Editing a Minibinder Against a DUF1508 Protein

A lone tyrosine, set in a loop among several arginines, marked the site studied on the target, a DUF1508 domain-containing protein from Kitasatospora. All structures and binding outcomes described here were predicted by computer, and none was measured.

Target sequence: MRGEGLFTERAANGRFQWQLKAMNGRVVAVSASVYDSAGDAERAFAELVALGPALVARITHVRGGPGWTWVVPGARGNPLVKSSRAYERYATCQNAFRRFMALLARMAEAAPLPGGAPGAGR

Starting binder, 92 residues: MEETEGERRLRRILRDEFEDAGDAIGFDLDPPQNAELDRELRRVFDEHLERALRRYRRASPEEQERVVEEALAAAQRALARIGRRFRRRYLQ

Here is the predicted structure of the unmutated complex.
């Protein structure tokens, strides 16, 4: 089984989070929210895949600590997805976001189903 | 023995470089290939960190930032070599 893909897990409060893993099993990105069910987490992730190249990250310095993180904000300002860790250098944080975008693109190509992208023509 | 703040910073800088390299080189490797990469990265990281900390501890305060910069550059060269080897072996 490949290590690449979306993995949902229960958070401490019984709600769900998702993690996106590369083929090597390393976590590339995590949900910035918690969800009532694994299905809700999966649907939220599918919306990110549909947005794809339109996603934009904000890279910010970690409050109270060293390093940089990236976050993709939603239309209402609430974060949708964030980096799995902090990065000591700004450039490595930028590279991490680029790997996230590359993985999304790969997943979009791997799932060109007859129903199309999530939310298409209901 | 407790590390100083400067030593903790040096450790963070090197760890970050090796973790980023693992992410980048391993992006297209399967789990067994990634396990091989992780073992190599761990060994090379330990060697570079030990050397860098030894030099840092001997350096005067005026020289310590240069030691950090040199350690980072040496690590980057080693990581580039590892990257080329793994790409050649597994990714063509």

The binder initially met the target mainly through its first helix. Its Asp16 lay against that tyrosine, target Tyr87, within an acidic stretch that paired with target Arg26, Arg85, Arg89 and Arg99. Each round edited the best design so far, called the parent sequence. Edited residues belong to the binder throughout, and their contact partners to the target.

Round 1. D23S/P31M replaced Asp23 in the first helix, which formed salt bridges with target Arg26, Arg85 and Arg99, and Pro31 in the second, which grazed Gly3 and Met23. Against the target, this form was predicted to perform far worse than the parent sequence. Ser23 hydrogen-bonded to Asn24, Met31 remained peripheral, and the binder shifted. Lost charge pairing was a plausible cause, although neither edit was isolated.

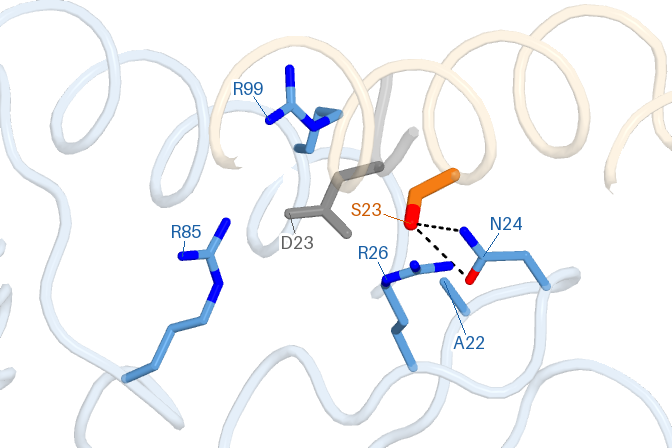
D23S near target Ala22, Asn24, Arg26, Arg85 and Arg99, with the old side chain gray, the new one orange and target residues blue. Dashes in these pictures mark polar contacts in a single prediction; the discussion ignores those that don't recur across predictions.

Round 2. D38N neutralized a second-helix aspartate paired with target Arg26. The prediction was an improvement, and the edit was carried forward. Asn38 only brushed Asn24, while binder Asp20 gained a hydrogen bond to target Asn95 and the binder's Phe27 backbone gained one to Arg106. These adjustments may have outweighed the contacts given up.

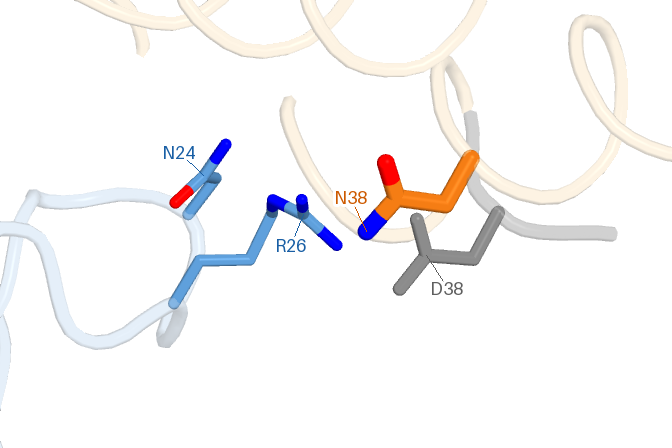
D38N beside target Asn24 and Arg26.

Round 3. D16Q/L29V altered Asp16, which lay against target Tyr87, Glu88 and Thr92 and hydrogen-bonded to the last two, and loop residue Leu29, which skimmed Met23. Predicted affinity fell sharply. The variant could not be placed reliably, so disruption of the aspartate's hydrogen bonds remained only a possible explanation.

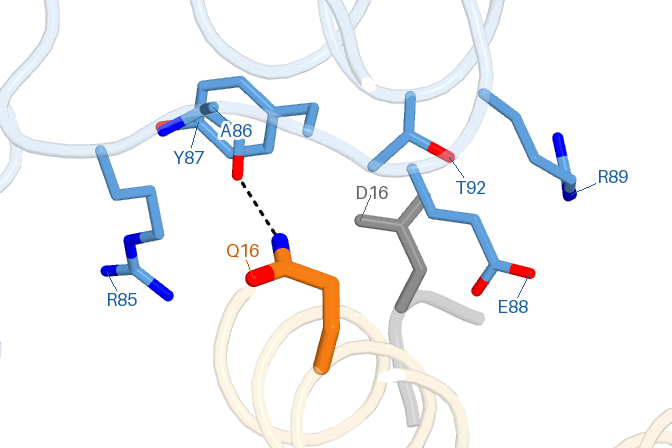
D16Q with target Arg85, Tyr87, Glu88 and Thr92.

Round 4. E19D/Y56W shortened first-helix Glu19, which paired with target Arg26 and Arg85, and enlarged second-helix Tyr56, which had no lasting target contact. This form performed better in the model and became the parent sequence. Asp19 kept both salt bridges and Trp56 stayed off the interface, so the contacts neither explained the gain nor assigned it to one edit.

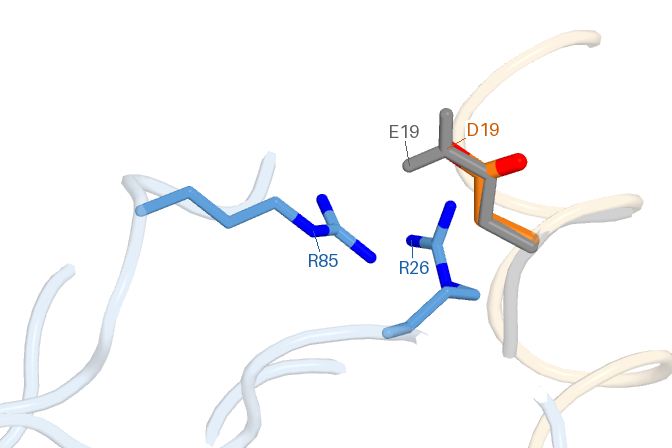
E19D beside target Arg26 and Arg85.

Round 5. Q76D put a negative charge at a third-helix position that did not engage the target. A large impairment was predicted. Asp76 made no stable contact either, although binder Asp19 lost target Arg26 amid other rearrangements. Any effect was presumably indirect, perhaps reflecting aspartate's poor fit within helices.

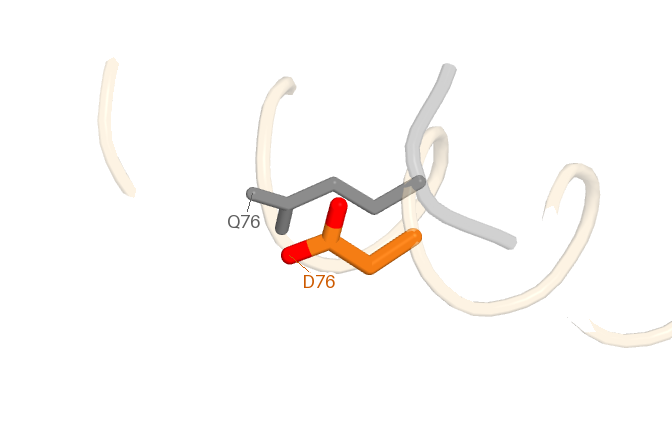
Q76D, with no target residue near enough to draw.

Round 6. F27A/A80E changed first-helix Phe27, which rested on target Ala102, Leu103 and Arg106, and third-helix Ala80, which lay outside the interface. Computed affinity dropped steeply. Ala27 made only glancing contacts, Glu80 found no partner, and binder Asp16 lost its hydrogen bonds to target Arg89 and Thr92. Removing the ring may have unsettled this arrangement of the helix.

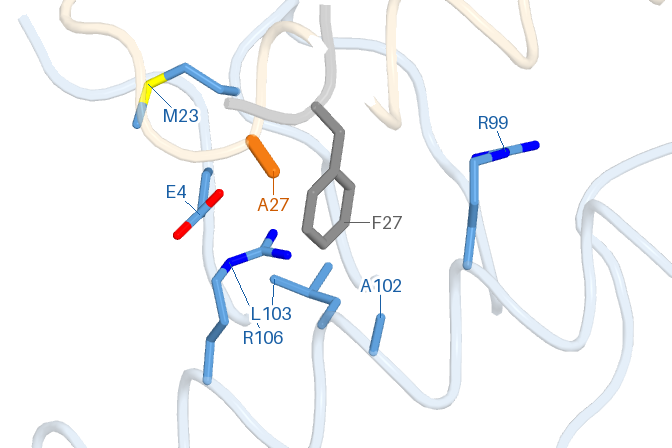
F27A among target Glu4, Met23, Arg99, Ala102, Leu103 and Arg106.

Round 7. F27K/N34T replaced the same ring along with second-helix Asn34, which leaned on target Asn24. The resulting form was predicted to bind far worse than the parent sequence. No dependable placement emerged. Lysine could have been repelled by target Arg106, but its effect was inseparable from the threonine's.

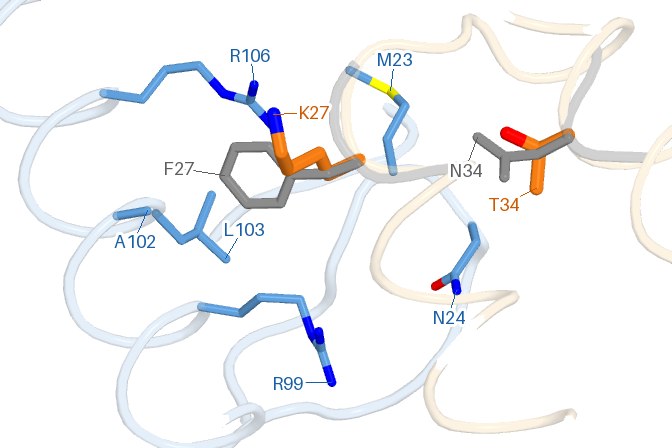
F27K/N34T laid onto the earlier design's pose, near target Met23, Asn24, Arg99, Ala102, Leu103 and Arg106.

Round 8. L29P/N34L changed Leu29, in light contact with target Met23, and Asn34, against Asn24. The modelled result was a severe impairment. Both new residues kept those contacts, but the binder moved, bringing its Arg9 near the like-charged target Arg89. Proline may have constrained the loop, or leucine may have suited its polar neighbour poorly.

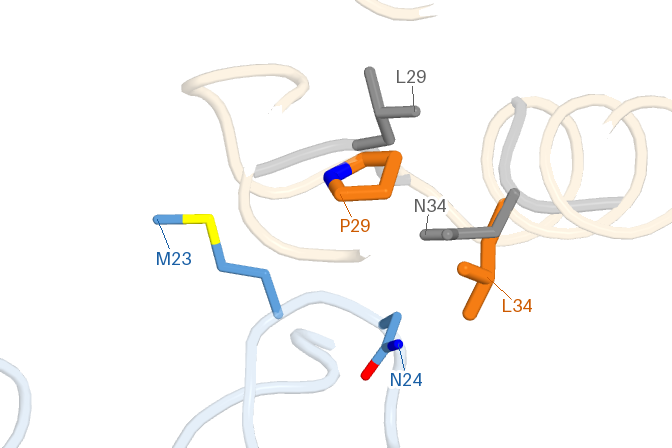
L29P/N34L near target Met23 and Asn24, with the old binder laid onto the new pose.

Round 9. D20V removed a first-helix aspartate that touched target Thr92, hydrogen-bonded to Asn95 and paired with Arg99. Expected affinity fell. Val20 settled against Tyr87, Ala96 and Arg99, while the binder shifted and its Asp16 lost hydrogen bonds. In this parent sequence, the new nonpolar packing apparently did not repay the polar losses.

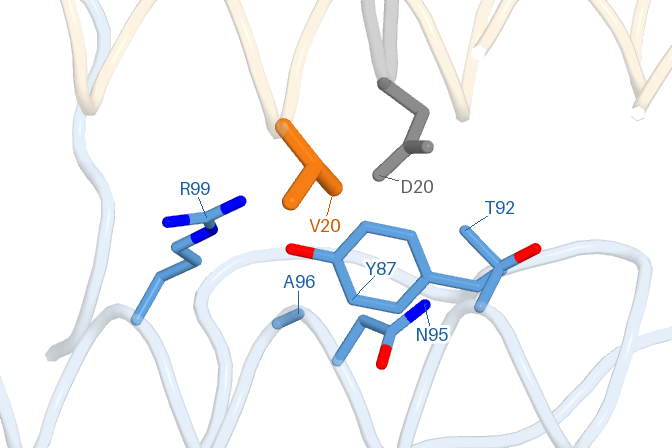
D20V among target Tyr87, Thr92, Asn95, Ala96 and Arg99.

Round 10. D23E/F27G lengthened Asp23, then in contact with target Asn24, Arg26 and Arg99, and removed the ring lying on Ala102, Leu103 and Arg106. This form fared far worse than the parent sequence in the prediction. Glu23 paired with Arg26 and Arg99, but Gly27 scarcely reached the target. Lost packing and glycine's flexibility were plausible causes, though the glutamate may have contributed.

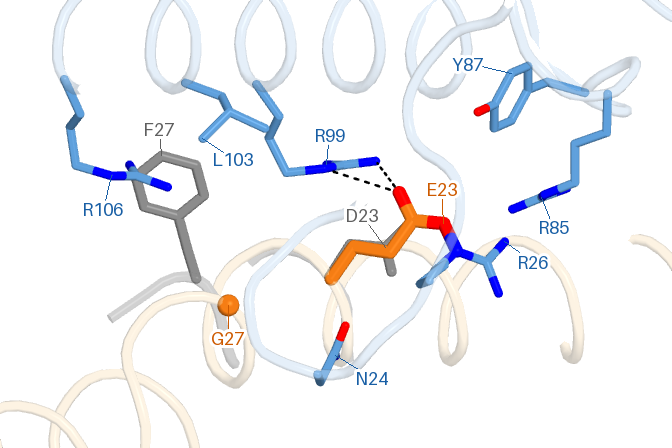
D23E/F27G with target Asn24, Arg26, Arg85, Tyr87, Arg99, Leu103 and Arg106.

Round 11. D19F/P31L replaced Asp19, the partner of target Arg26 and Arg85, and Pro31, which by then sat against Met23. The computation indicated a major impairment. The binder's position was uncertain, but phenylalanine cannot form the aspartate's salt bridges, which may account for part of the loss.

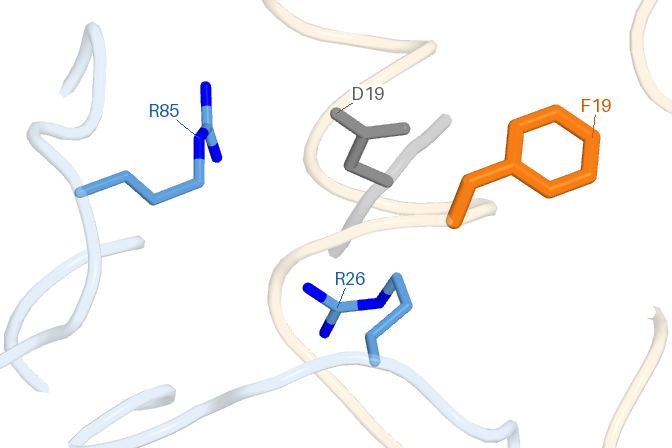
D19F beside target Arg26 and Arg85.

Round 12. F27A alone took the ring away from target Ala102, Leu103 and Arg106. Predicted affinity declined greatly. Ala27 retained only the backbone hydrogen bond to Arg106, and binder Asp16 again lost its bonds to target Arg89 and Thr92. This edit was thus sufficient for a loss like that of round 6, probably because nothing adequately replaced the ring's packing.

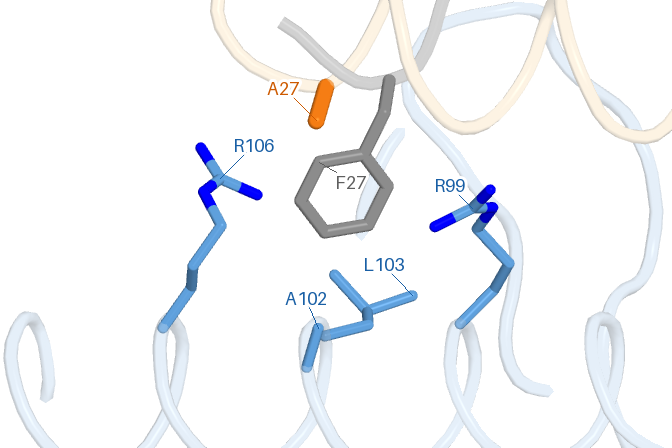
F27A near target Arg99, Ala102, Leu103 and Arg106.

Round 13. R89K exchanged the binder's own Arg89, a third-helix residue without a regular target partner, for lysine. The edited form was predicted to perform far worse. Lys89 also stayed clear of the target, and the small changes elsewhere did not explain so large a loss.

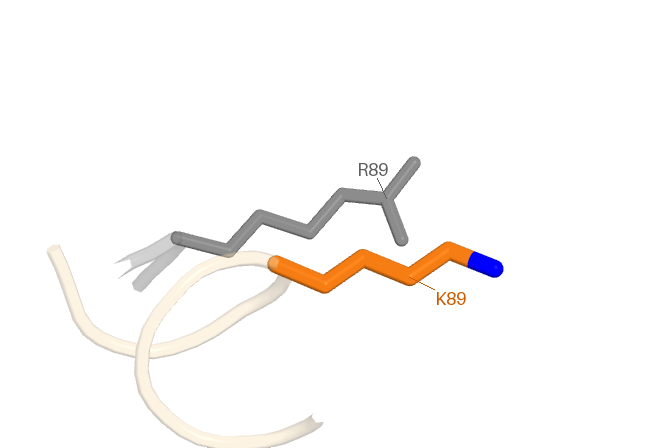
R89K in the binder, with no target residue close enough to show.

Round 14. A80E alone added a charge at third-helix Ala80, outside the interface. The prediction was a probable wash, and the parent sequence was retained. Glu80 made no persistent contact, and its neutrality supported F27A as the source of the loss in round 6.

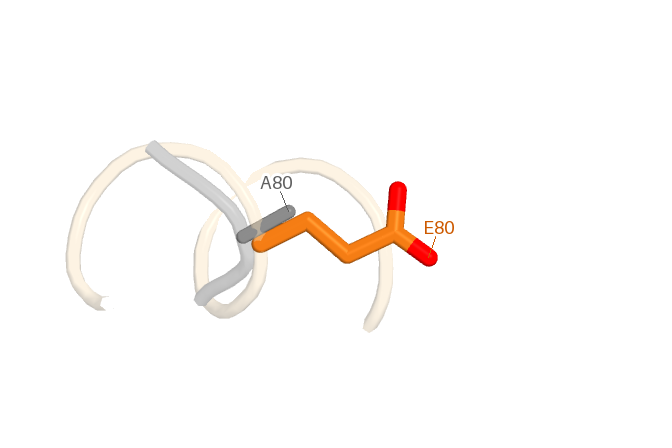
A80E, with no target residue within drawing range.

Round 15. R12A/A24E modified the first helix at Arg12, which paired with target Glu88, and Ala24, which grazed Arg99. Modelled affinity fell heavily. Ala12 still touched Glu88 and Glu24 formed a salt bridge with Arg99, but binder Phe27 lost its backbone bond to target Arg106. The new charge pair seemingly failed to compensate, and either edit could have been responsible.

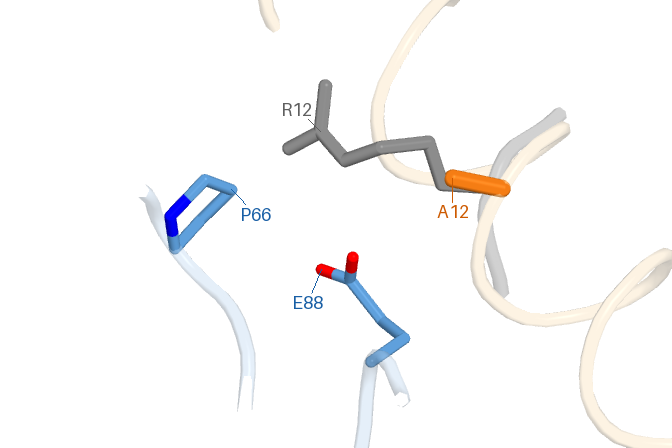
R12A beside target Pro66 and Glu88.

Round 16. D23E/N34Y enlarged Asp23, set among target Asn24, Arg26 and Arg99, and Asn34, beside Asn24. This form was computed to bind far worse than the parent sequence. Glu23 paired with Arg26, Arg85 and Arg99, and Tyr34 lay on Asn24 and Arg26, yet binder Asp16 lost its bridge to target Arg85. The larger side chains may have gained contacts at their neighbours' expense.

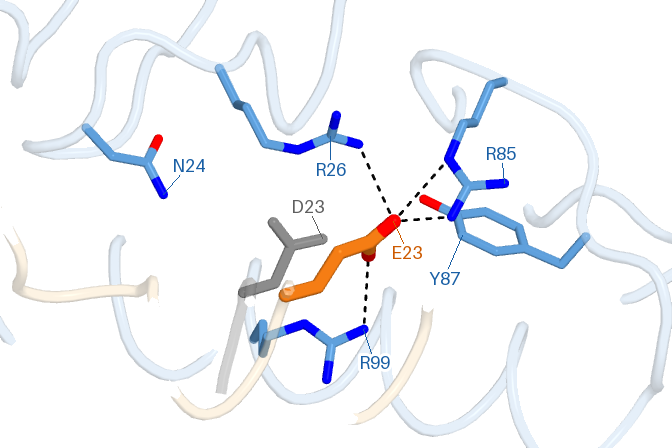
D23E among target Asn24, Arg26, Arg85, Tyr87 and Arg99.

Round 17. D23G/D28S removed the charges of Asp23, paired with target Arg26, and loop residue Asp28, paired with Arg106. A pronounced impairment was predicted. Gly23 merely brushed Ala22 and Asn24, and Ser28 held no contact. The lost salt bridges offered a likely explanation, with each edit's share unknown.

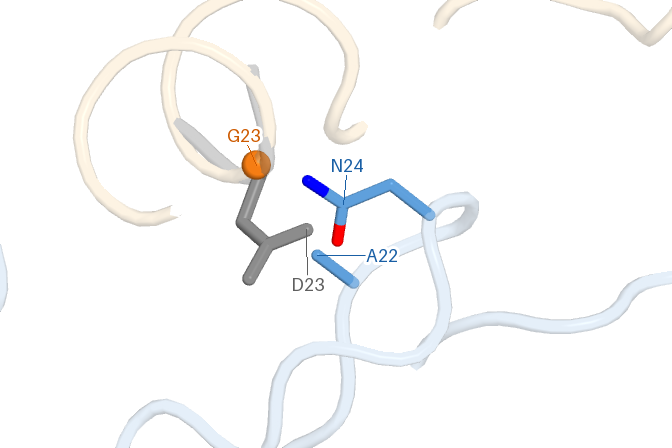
D23G near target Ala22 and Asn24, with the old binder laid onto the new pose.

Round 18. D20V/F27A replaced both Asp20, which engaged target Thr92, Asn95 and Arg99, and Phe27, which covered Ala102, Leu103 and Arg106. Predicted affinity rose, and this design became the parent sequence. Val20 nestled against Tyr87, Asn95 and Ala96, while Ala27 kept the backbone bond to Arg106. Binder Arg9 gained a salt bridge with target Glu88, and binder Ile13 reached target Arg89. Each edit had been harmful alone, so removing the ring perhaps let the helix sit in a way that suited valine. Binder Asp16 lost the same hydrogen bonds as in rounds 9 and 12, suggesting that they were dispensable here.

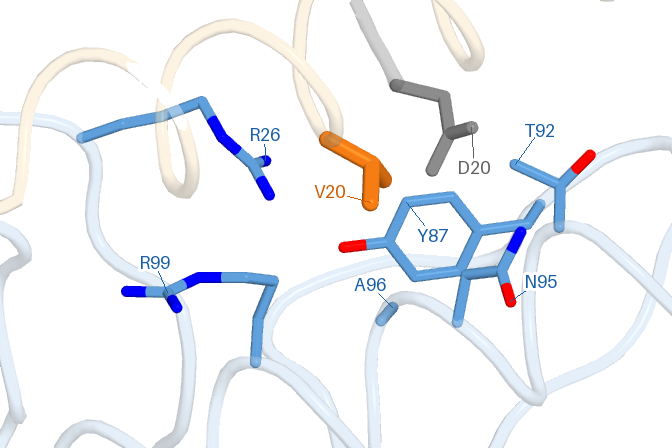
D20V among target Arg26, Tyr87, Thr92, Asn95, Ala96 and Arg99.

Round 19. D30S neutralized a loop aspartate that had no consistent target contact. This form performed on a par with the parent sequence in the model and was not adopted. Ser30 was equally unengaged, which probably explained the tolerance.

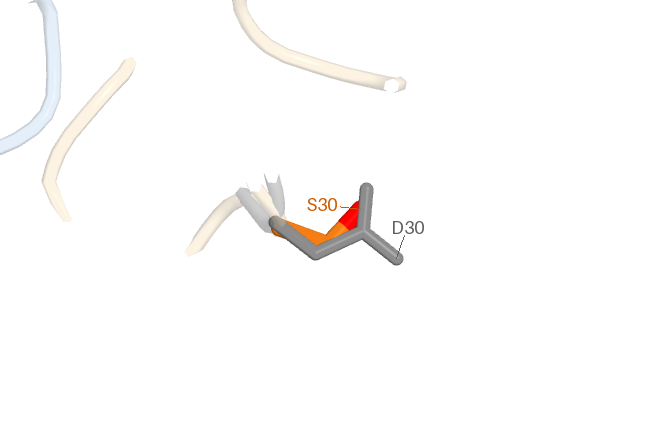
D30S, with no target residue close enough to draw.

The best design was that of round 18, which carried E19D/D20V/F27A/D38N/Y56W. It was predicted to bind far better than the starting binder, through a confidently modelled interface.

Final sequence: MEETEGERRLRRILRDEFDVAGDAIGADLDPPQNAELNRELRRVFDEHLERALRRWRRASPEEQERVVEEALAAAQRALARIGRRFRRRYLQ

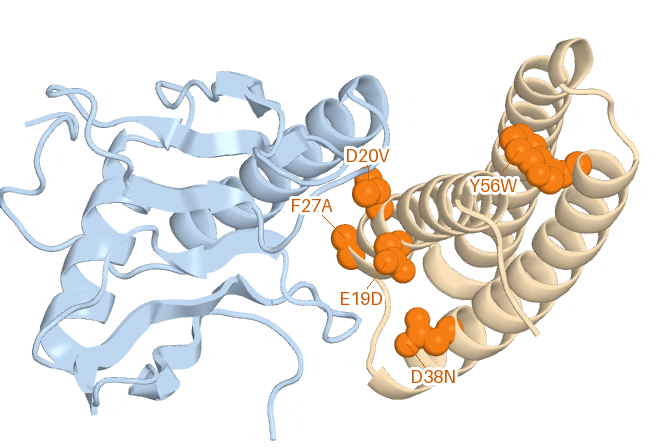
The final complex, with the target pale blue, the binder pale orange and side chains that differ from the start as orange spheres.

The predictions favored a first helix matched to the target's charges. Binder Arg9 and Arg12 paired with target Glu88, with nonpolar Ile13 packed alongside. Acidic binder residues met the target's arginines: Asp16 and Asp19 at Arg85, Glu17 at Arg89, Asp23 at Arg26 and, from the loop, Asp28 at Arg106. Binder Asn34 added packing on target Met23 and Asn24, as did binder Leu72 on target Arg89. Binder positions 20 and 27 behaved as a unit, with valine against target Tyr87 and Ala96 preferred only when alanine accompanied it at 27.

The predictions disfavored making either half of that exchange alone. They also went against every variant that replaced binder Arg12, Asp16, Asp23, Asp28 or Asn34, or removed the charge at 19, although each of those edits came with a second one. Extra salt bridges did not ensure better predicted binding, and positions off the interface were not always safe to change, as Q76D and R89K showed.